# Reading mutations in a minibinder against a Nocardia tail terminator

The target is the tail terminator from Nocardia.

Target sequence: MSEPISFADIEIALANHLTTELAARNVLVPVVIAVPSTRPKRFVRLVRVGGSTSNLVTDRPRIVAECWDSIGAGAADLARIVRALIRATAPGYIGPVWVNKVIDLGIAFIPDPDTNTPRYLVSAELHVRGEELT

Starting binder sequence: QNYDGEYIPDDQLPDEEKESKAKLKFMRKTFPENFKLALPALQKVYEKKGYILDKDGNVYKLKKAQ

Predicted structure:
């Protein structure tokens, strides 16, 4: 009997990875998966916006990293770093998740419609491997 | 008491380090799990700049062994 396959929460794994890699480069910003009640001036929010499972042991989540800053140039700078860090995850582990490949889907400037706060959206599709349930 | 260094109060840090310390303090208070994850990497960054950063966010001037 083969074991069922699960996929670790890629948003959490990537958020933790980005937090550490940004800090190593002296960029200390929160990386969150839910909008906090107290919004910082500069932060990254990760959202899974789609993706398909290619087979029972692999997944292809499509992730948007919203790179927020009170200044447009600051958001752009953050997005360039975040994009590079996301691209560098493959091939390799981010926490328990093996990332085989990253497809860069681009960067778009989309200010927050409610507050007009600058943000750049970094989009990528990550190809990740599941692990057996035990 | 310290890590072979002299404690530096926030108001005595160089101006560029004051800004970094303010962000660190904010993250420690508001996003403690993010802070905990970031701390080992931040400690290495501070050491390269000649400082010691402890687990509570206090900054010390790094001294060489004499």
């Amino acid at each position: 009997m083969s074991e069922p396959i699960s996929f670790a929460d890629i948003e959490i794994a990537l958020a933790n990875h980005l937090t550490t890699e940004l800090a190593a480069r002296n960029v200390l910003v929160p990386v969150v998966i839910a909008v906090p009640s107290t919004r910082p001036k500069r932060f990254v929010r990760l959202v899974r916006v789609g993706g398909s499972t290619s087979n029972l042991v692999t997944d292809r989540p499509r992730i948007v990293a919203e790179c927020w800053d009170s200044i447009g140039a600051g958001a752009a700078d953050l997005a360039r770093i975040v994009r590079a860090l996301i691209r560098a995850t493959a091939p390799g582990y981010i926490g328990p998740v093996w990332v085989n490949k990253v497809i860069d889907l681009g960067i778009a400037f989309i200010p927050d419609p409610d507050t007009n706060t600058p943000r750049y959206l970094v989009s990528a599709e990550l190809h990740v491997r599941g692990e057996e349930l035990t | 008491q310290n890590y072979d260094g002299e404690y530096i109060p926030d108001d005595q840090l160089p101006d560029e380090e004051k800004e970094s310390k303010a962000k660190l303090k904010f993250m420690r208070k508001t996003f403690p799990e993010n802070f905990k994850l970031a701390l080992p990497a931040l400690q290495k960054v501070y050491e390269k700049k000649g400082y010691i950063l402890d687990k509570d966010g206090n900054v010390y001037k790094l001294k060489k062994a004499q």

Every structure and every effect on binding described here is computed, and none is measured.

## 1. T30Y+L42A

What happens when T30Y+L42A enlarges a side chain in the binder's first helix and trims one in its second?

The variant is a better predicted binder than the start and becomes the incumbent, the design to which further mutations are applied. Binder Thr30 has no lasting contact with the target, whereas Tyr30 reaches target Thr38. Ala42 gives up most of Leu42's packing against target Ala23 and Leu28. Elsewhere, binder Glu16 gains a hydrogen bond to target Asn26, and binder Lys23 and Asn34 settle against target Leu28 and Pro30, respectively. This comparison cannot divide the credit between the mutations.

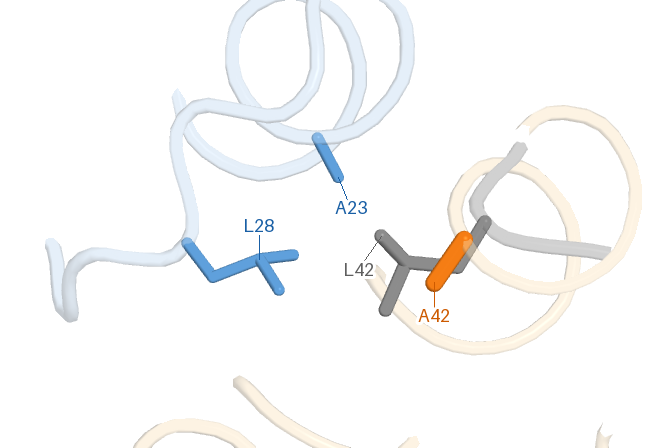
L42A beside target Ala23 and Leu28, with the old side chain gray, the new one orange and target residues blue. Dashes in these pictures mark polar contacts in a single prediction; some don't hold up in repeat predictions, and the text doesn't count them.

## 2. M27L+N34L

How does the binder fare with the leucines of M27L+N34L?

It is far less likely to bind, by the model, and the incumbent stays. Binder Met27 lies against target Leu28, Val29 and Pro30, while binder Asn34 hydrogen-bonds to target Thr19 and the Val31 backbone. The variant has no reliable placement on the target. Leucine's side chain cannot form those bonds, and it branches where methionine does not, so either mutation could be responsible.

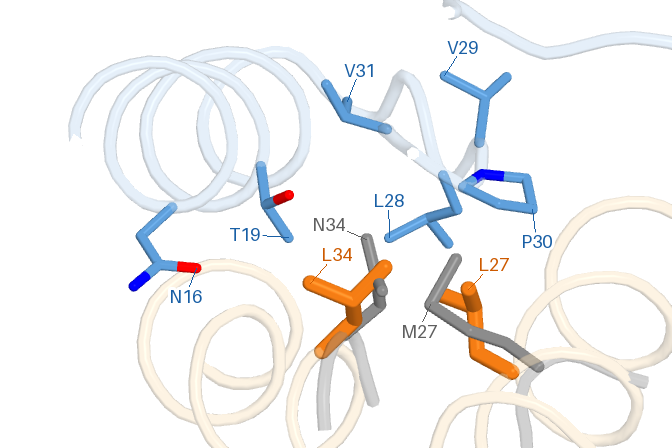
N34L and M27L with target Asn16, Thr19 and the stretch from Leu28 to Val31.

## 3. S20Q+A41Y

Do the larger side chains of S20Q+A41Y change the prediction?

Hardly: the variant is about level with the incumbent in silico and is not kept. Binder Ser20 only grazes target Asn26 and Leu28, while Gln20 rests on both and hydrogen-bonds to Asn26, including its backbone. Tyr41 keeps Ala41's contacts with target Ala23 and Ala24 and adds Thr20. Binder Leu37 also reaches target Thr20, but binder Val45 loses target Ala24. Extra contact does not necessarily improve a design.

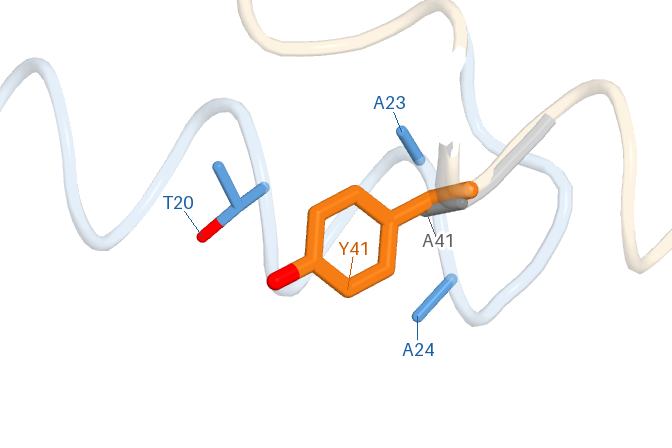
A41Y next to target Thr20, Ala23 and Ala24.

## 4. I52G

What follows when I52G removes a side chain from the binder's second strand?

This variant outperforms the incumbent in silico and replaces it, so Gly52 joins Tyr30 and Ala42. Neither isoleucine nor glycine makes sustained contact with the target here, and the contacts do not explain the gain. An indirect effect on the binder's own fold is possible.

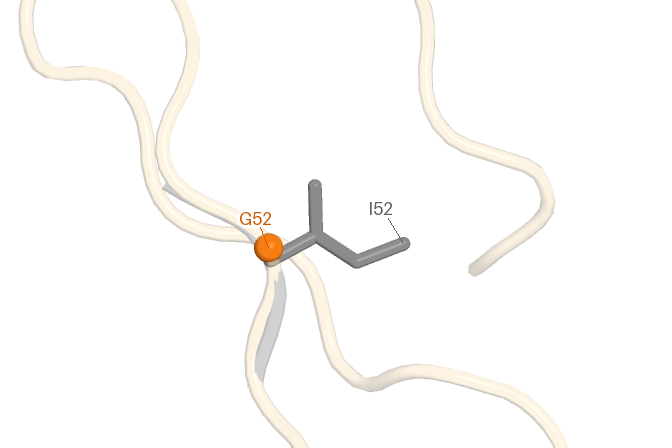
I52G, with no target residue near enough to be drawn.

## 5. M27V+N34H+A41F

Where does M27V+N34H+A41F stand against the incumbent?

It is a much poorer predicted binder and is dropped. The model finds no convincing way to seat it. Valine shortens the binder's reach toward target Leu28, Val29 and Pro30, histidine may miss asparagine's hydrogen-bond geometry at target Thr19 and Val31, and phenylalanine adds bulk opposite target Ala23 and Ala24. Their separate effects are unresolved here.

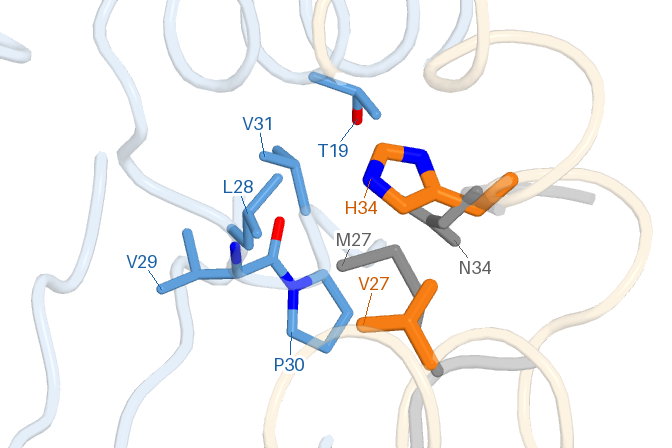
N34H and M27V laid onto the earlier design's pose, with target Thr19 and Leu28 through Val31.

## 6. L37A+A41K

How does the binder's second helix respond to L37A+A41K?

The variant underperforms by a wide margin in silico, so neither mutation is kept. In the incumbent, binder Leu37 covers target Asn16 and Thr19, and binder Ala41 meets Ala23 and Ala24 on the same target helix. No dependable complex emerges for the variant. Plausibly, Ala37 is too short to preserve the packing, or the long, charged Lys41 is ill suited to a patch of alanines.

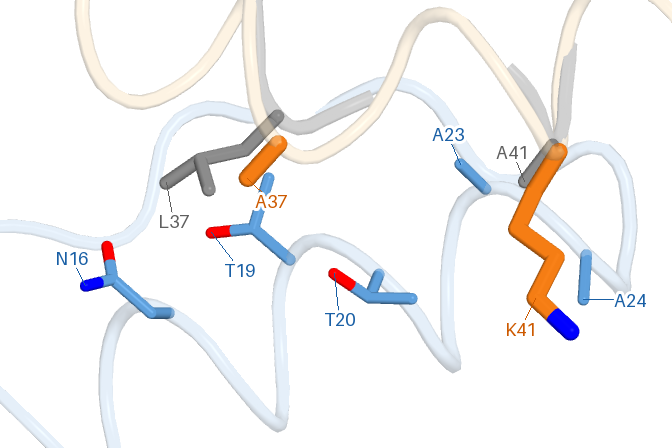
A41K and L37A along target Asn16, Thr19, Thr20, Ala23 and Ala24.

## 7. A38V+A41Y

What comes of replacing binder alanines through A38V+A41Y?

By the model, binding becomes far less likely, and the incumbent holds. Binder Ala38 only brushes target Thr19 and Ala23, but light contact need not mean spare room. The variant's position on the target is uncertain. Since Tyr41 is tolerated alongside Gln20 in variant 3, crowding by Val38 is a reasonable suspicion, though the tyrosine may behave differently in this setting.

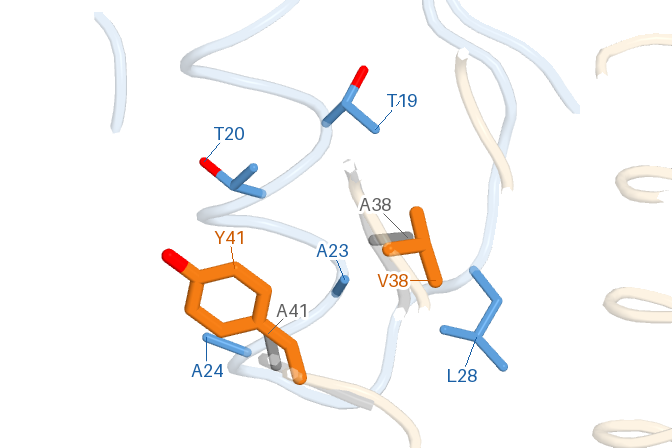
A41Y and A38V facing target Thr19, Thr20, Ala23, Ala24 and Leu28.

## 8. M27V

What does M27V do on its own?

It makes a much poorer predicted binder, and Met27 stays. The long, flexible methionine lies along target Leu28, Val29 and Pro30, whereas valine scarcely reaches Leu28. Binder Lys23 also loses its contact with that leucine. Hydrophobicity alone thus seems insufficient at position 27: the side chain probably needs the length and shape to follow the target loop.

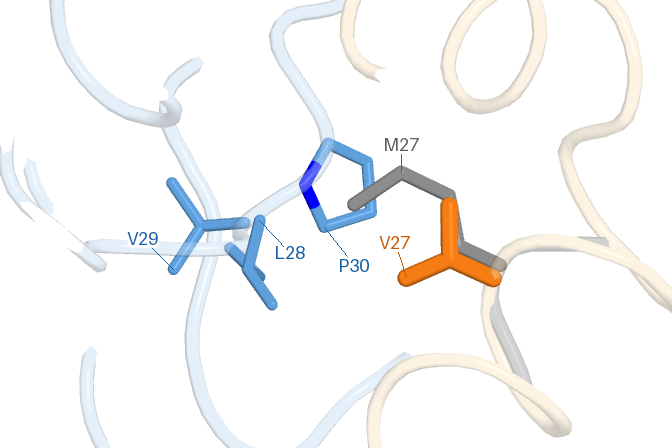
M27V beside target Leu28, Val29 and Pro30.

## 9. Y30T

What if Y30T restores the starting residue at binder position 30?

The variant underperforms in silico, so Tyr30 is retained. In this background both side chains touch target Thr38, and no lost partner accounts for the difference. The broad aromatic ring may simply cover that threonine better. This isolated comparison suggests that T30Y contributes to the gain in variant 1.

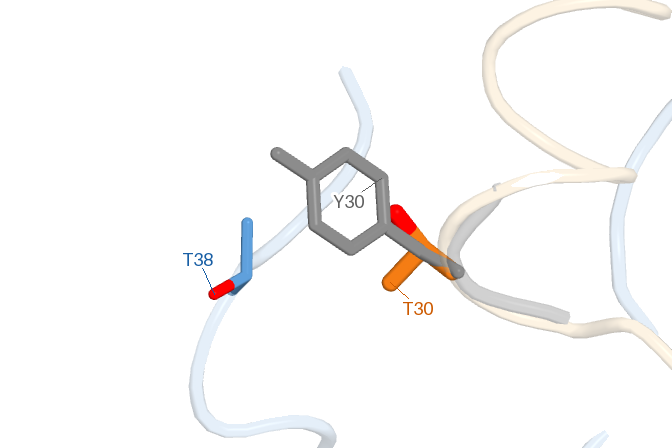
Y30T next to target Thr38.

## 10. L24Y

How does an aromatic ring fare when L24Y introduces it into the first helix?

The design is much less likely to bind, by the model, and is set aside. Binder Leu24 and Tyr24 both rest against target Leu28, so the contacts leave the large drop unexplained. A compact aliphatic side chain may fit this spot better than a rigid ring with a polar tip.

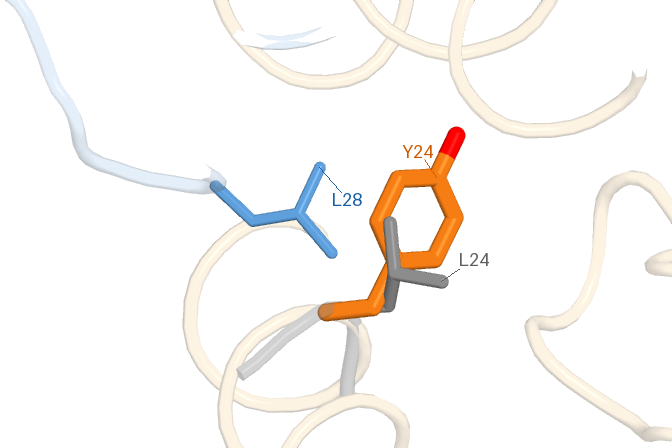
L24Y next to target Leu28.

## 11. F26V+N34H+L37K

What is the combined effect of F26V+N34H+L37K?

The result is a far poorer predicted binder, leaving the incumbent in place. Binder Phe26 normally meets target Thr38 and Pro40, binder Asn34 bridges target Thr19 and Val31, and binder Leu37 lies on target Asn16 and Thr19. The variant has no trustworthy bound arrangement. Lost aromatic surface, altered hydrogen bonding and a new charge could each contribute.

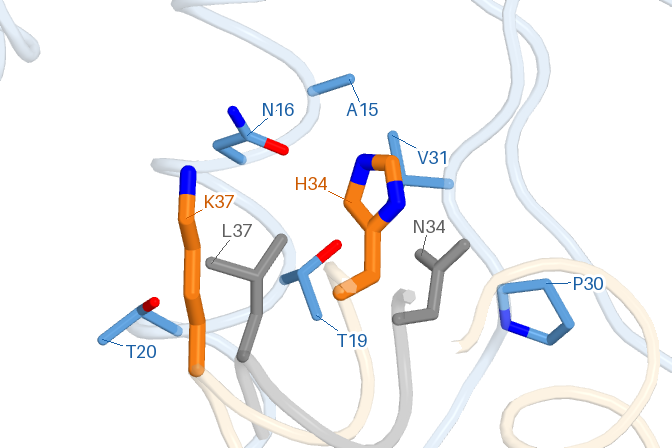
N34H and L37K among target Asn16, Thr19, Thr20, Pro30 and Val31.

## 12. L37N+A38V+A41Y

How does L37N+A38V+A41Y compare with the incumbent?

It underperforms heavily in silico and is discarded. The original binder residues all face the target helix running through Asn16, Thr19, Ala23 and Ala24, and the model cannot place their replacements with any certainty. A38V+A41Y already fares poorly in variant 7, so all that can be said of Asn37 is that it does not rescue the pair.

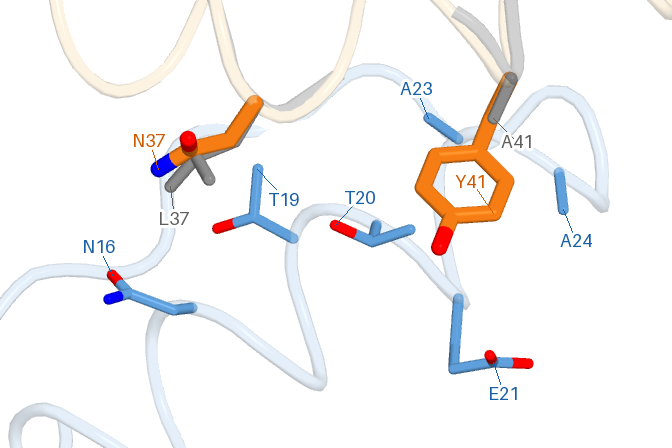
A41Y and L37N laid onto the earlier design's pose, near target Asn16, Thr19, Thr20, Ala23 and Ala24.

## 13. K23T

What happens when K23T takes a positive charge off the binder?

The model rates the variant far less likely to bind, and Lys23 remains. That lysine leans on target Leu28 and sits near target Arg42, so removing a like charge might look helpful. Threonine still touches Leu28, and the contacts offer no clear explanation. Perhaps lysine's long hydrocarbon stem covers the leucine better, or the β-branched threonine suits the helix less well.

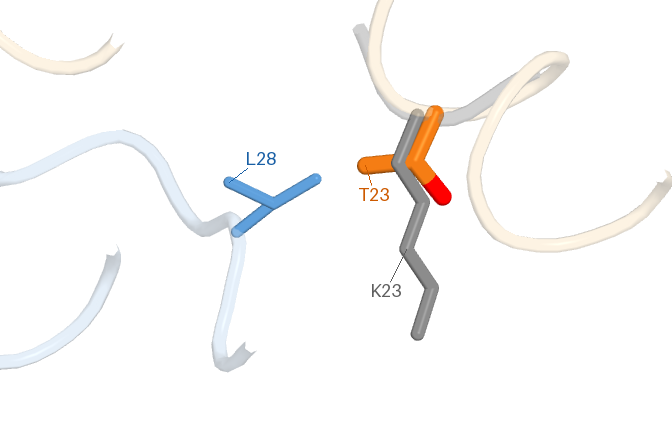
K23T beside target Leu28.

## 14. F26W+A38M+A42L

How does the design respond to the added bulk of F26W+A38M+A42L?

It becomes a much poorer predicted binder and is not carried forward. In the incumbent, binder Phe26 rests on target Thr38 and Pro40, while binder Ala38 and Ala42 skim the surface around target Ala23. The variant lacks a well-defined docking position. Leu42 is accommodated in the starting design, which casts more suspicion on Trp26 or Met38, although neither is isolated.

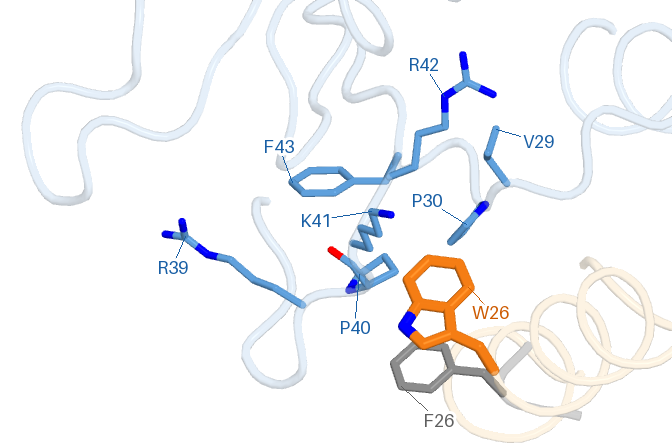
F26W laid onto the earlier design's pose, with target Val29, Pro30 and Arg39 through Phe43.

## 15. L37H+A42N+Y46F

What does L37H+A42N+Y46F bring to the binder's second helix?

The variant is more likely to bind, by the model, and becomes the incumbent with all three mutations. Binder His37 preserves leucine's packing on target Asn16 and Thr19 and adds a hydrogen bond to Asn16. Where Ala42 makes only glancing contact, Asn42 hydrogen-bonds to target Asn26 and the Ala23 backbone and presses against Leu28. Binder Phe46, like Tyr46, has no persistent target partner.

Binder Ser20 also gains a hydrogen bond to target Asn26, and binder Ala41 reaches target Thr20. Pairing the target's polar groups while keeping the packing is a plausible reason for the gain, but no single mutation can claim it.

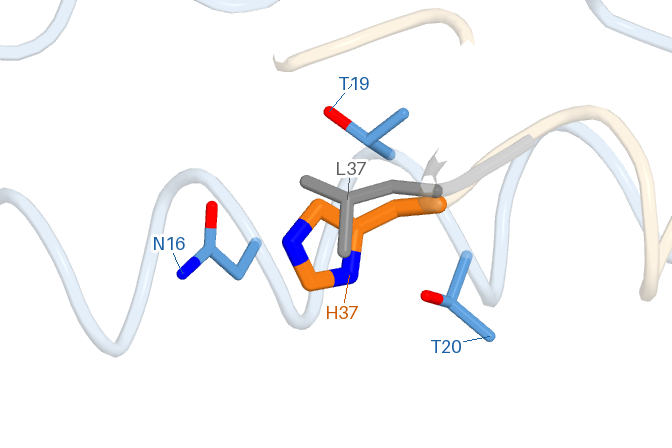
L37H with target Asn16, Thr19 and Thr20.

## 16. A38T

What difference does the modest size increase of A38T make?

A large one: the variant underperforms severely in silico, and Ala38 is kept. This binder alanine lightly touches target Thr19, Ala23 and Leu28, and with threonine the model no longer settles on a complex. The likely reading is that there is little room beyond a methyl group, which also fits the variants containing Val38 or Met38.

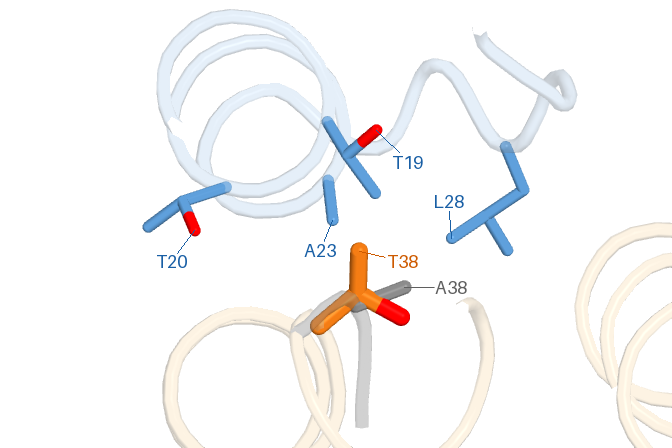
A38T laid onto the earlier design's pose, among target Thr19, Thr20, Ala23 and Leu28.

## 17. A41Y

How does A41Y fare alone on the present incumbent?

It gives a far poorer predicted binder and is rejected. Binder Ala41 fits against target Thr20, Ala23 and Ala24, while the tyrosine variant cannot be reliably positioned. Tyr41 is accommodated in variant 3, so size alone cannot be the explanation. Its fit probably depends on context: that design has Gln20 and lacks His37, Asn42, Phe46 and Gly52.

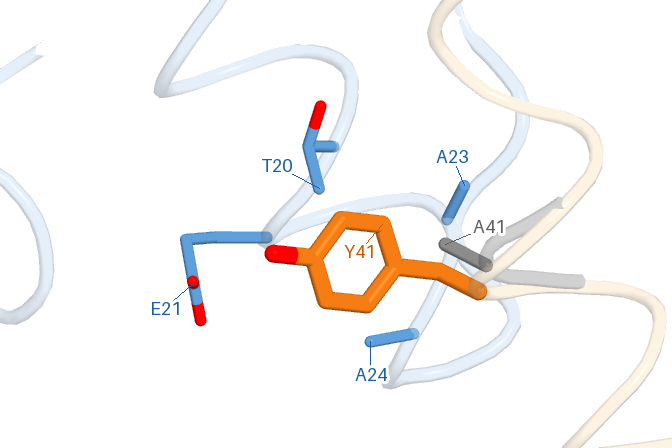
A41Y laid onto the earlier design's pose, opposite target Thr20, Glu21, Ala23 and Ala24.

## 18. F31T+N42Y

What results when F31T+N42Y removes one aromatic ring and adds another?

The design is far less likely to bind, by the model, so the incumbent stands. Phe31, in the loop between the binder's helices, nestles among target Pro30, Val32, Pro36 and Pro40. Threonine probably cannot fill that nonpolar patch, and tyrosine is unlikely to reproduce Asn42's hydrogen bonds to target Ala23 and Asn26. Without a credible bound structure, both remain possible causes.

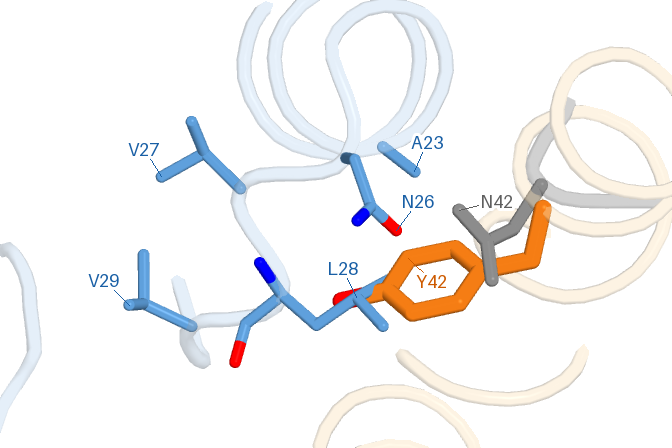
N42Y laid onto the earlier design's pose, with target Ala23 and Asn26 through Val29.

## 19. P9N+F31D+H37K

Where does P9N+F31D+H37K leave the design?

It greatly underperforms the incumbent in silico and is not adopted. Binder Pro9 has no regular contact with the target, and the variant's binding mode is unresolved. Asp31 would bring a charge to the target's patch of prolines and valine, while Lys37 may lose histidine's fit against target Asn16 and Thr19. The mutations cannot be judged separately.

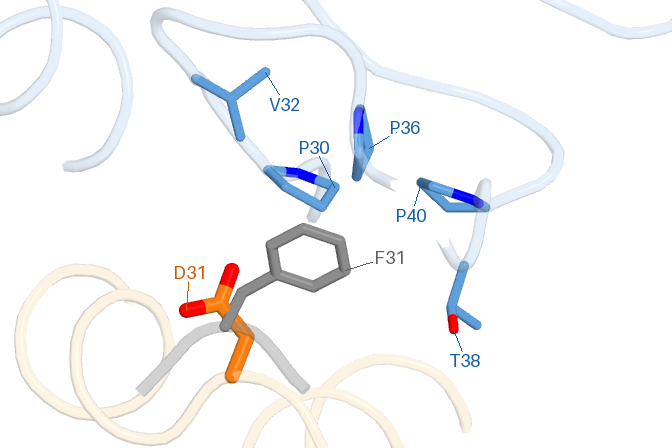
F31D laid onto the earlier design's pose, with target Pro30, Val32, Pro36, Thr38 and Pro40.

## The resulting design and what the target wants

The overall best is variant 15, a far better predicted binder than the start, from which it differs by T30Y+L37H+L42N+Y46F+I52G.

Final binder sequence: QNYDGEYIPDDQLPDEEKESKAKLKFMRKYFPENFKHALPANQKVFEKKGYGLDKDGNVYKLKKAQ

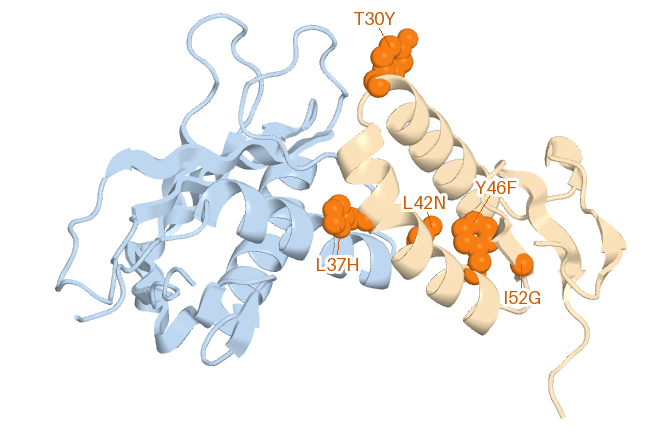
The whole final complex, with the target pale blue, the binder pale orange and side chains that differ from the start as orange spheres.

Against the target's loops, the predictions favor well-fitted nonpolar surfaces. Binder Lys23, Leu24 and Met27 gather around target Leu28, and the single mutation tried at each is very costly. Binder Tyr30 is preferred to threonine at target Thr38. Binder Phe26 meets target Pro40, and binder Phe31 covers the proline-rich patch, though these rings are tested only in combined mutations.

Along the target helix and the adjoining loop, the predictions favor polar side chains that both pack and hydrogen-bond: binder Asn34 with target Thr19 and the Val31 backbone, binder His37 with target Asn16, and binder Asn42 with target Asn26 and the Ala23 backbone. This evidence also comes from combinations. Binder Glu16, Ser20 and Val45 complete the contacts around target Asn26, and away from the interface binder Gly52 is favored for reasons that remain unclear.

The model prefers alanine at binder positions 38 and 41, with tyrosine at 41 tolerated in only one setting. Its results argue against enlarging Ala38, shortening Met27 or Lys23, and putting tyrosine at 24, and more tentatively against placing charges at binder positions 31, 37 or 41.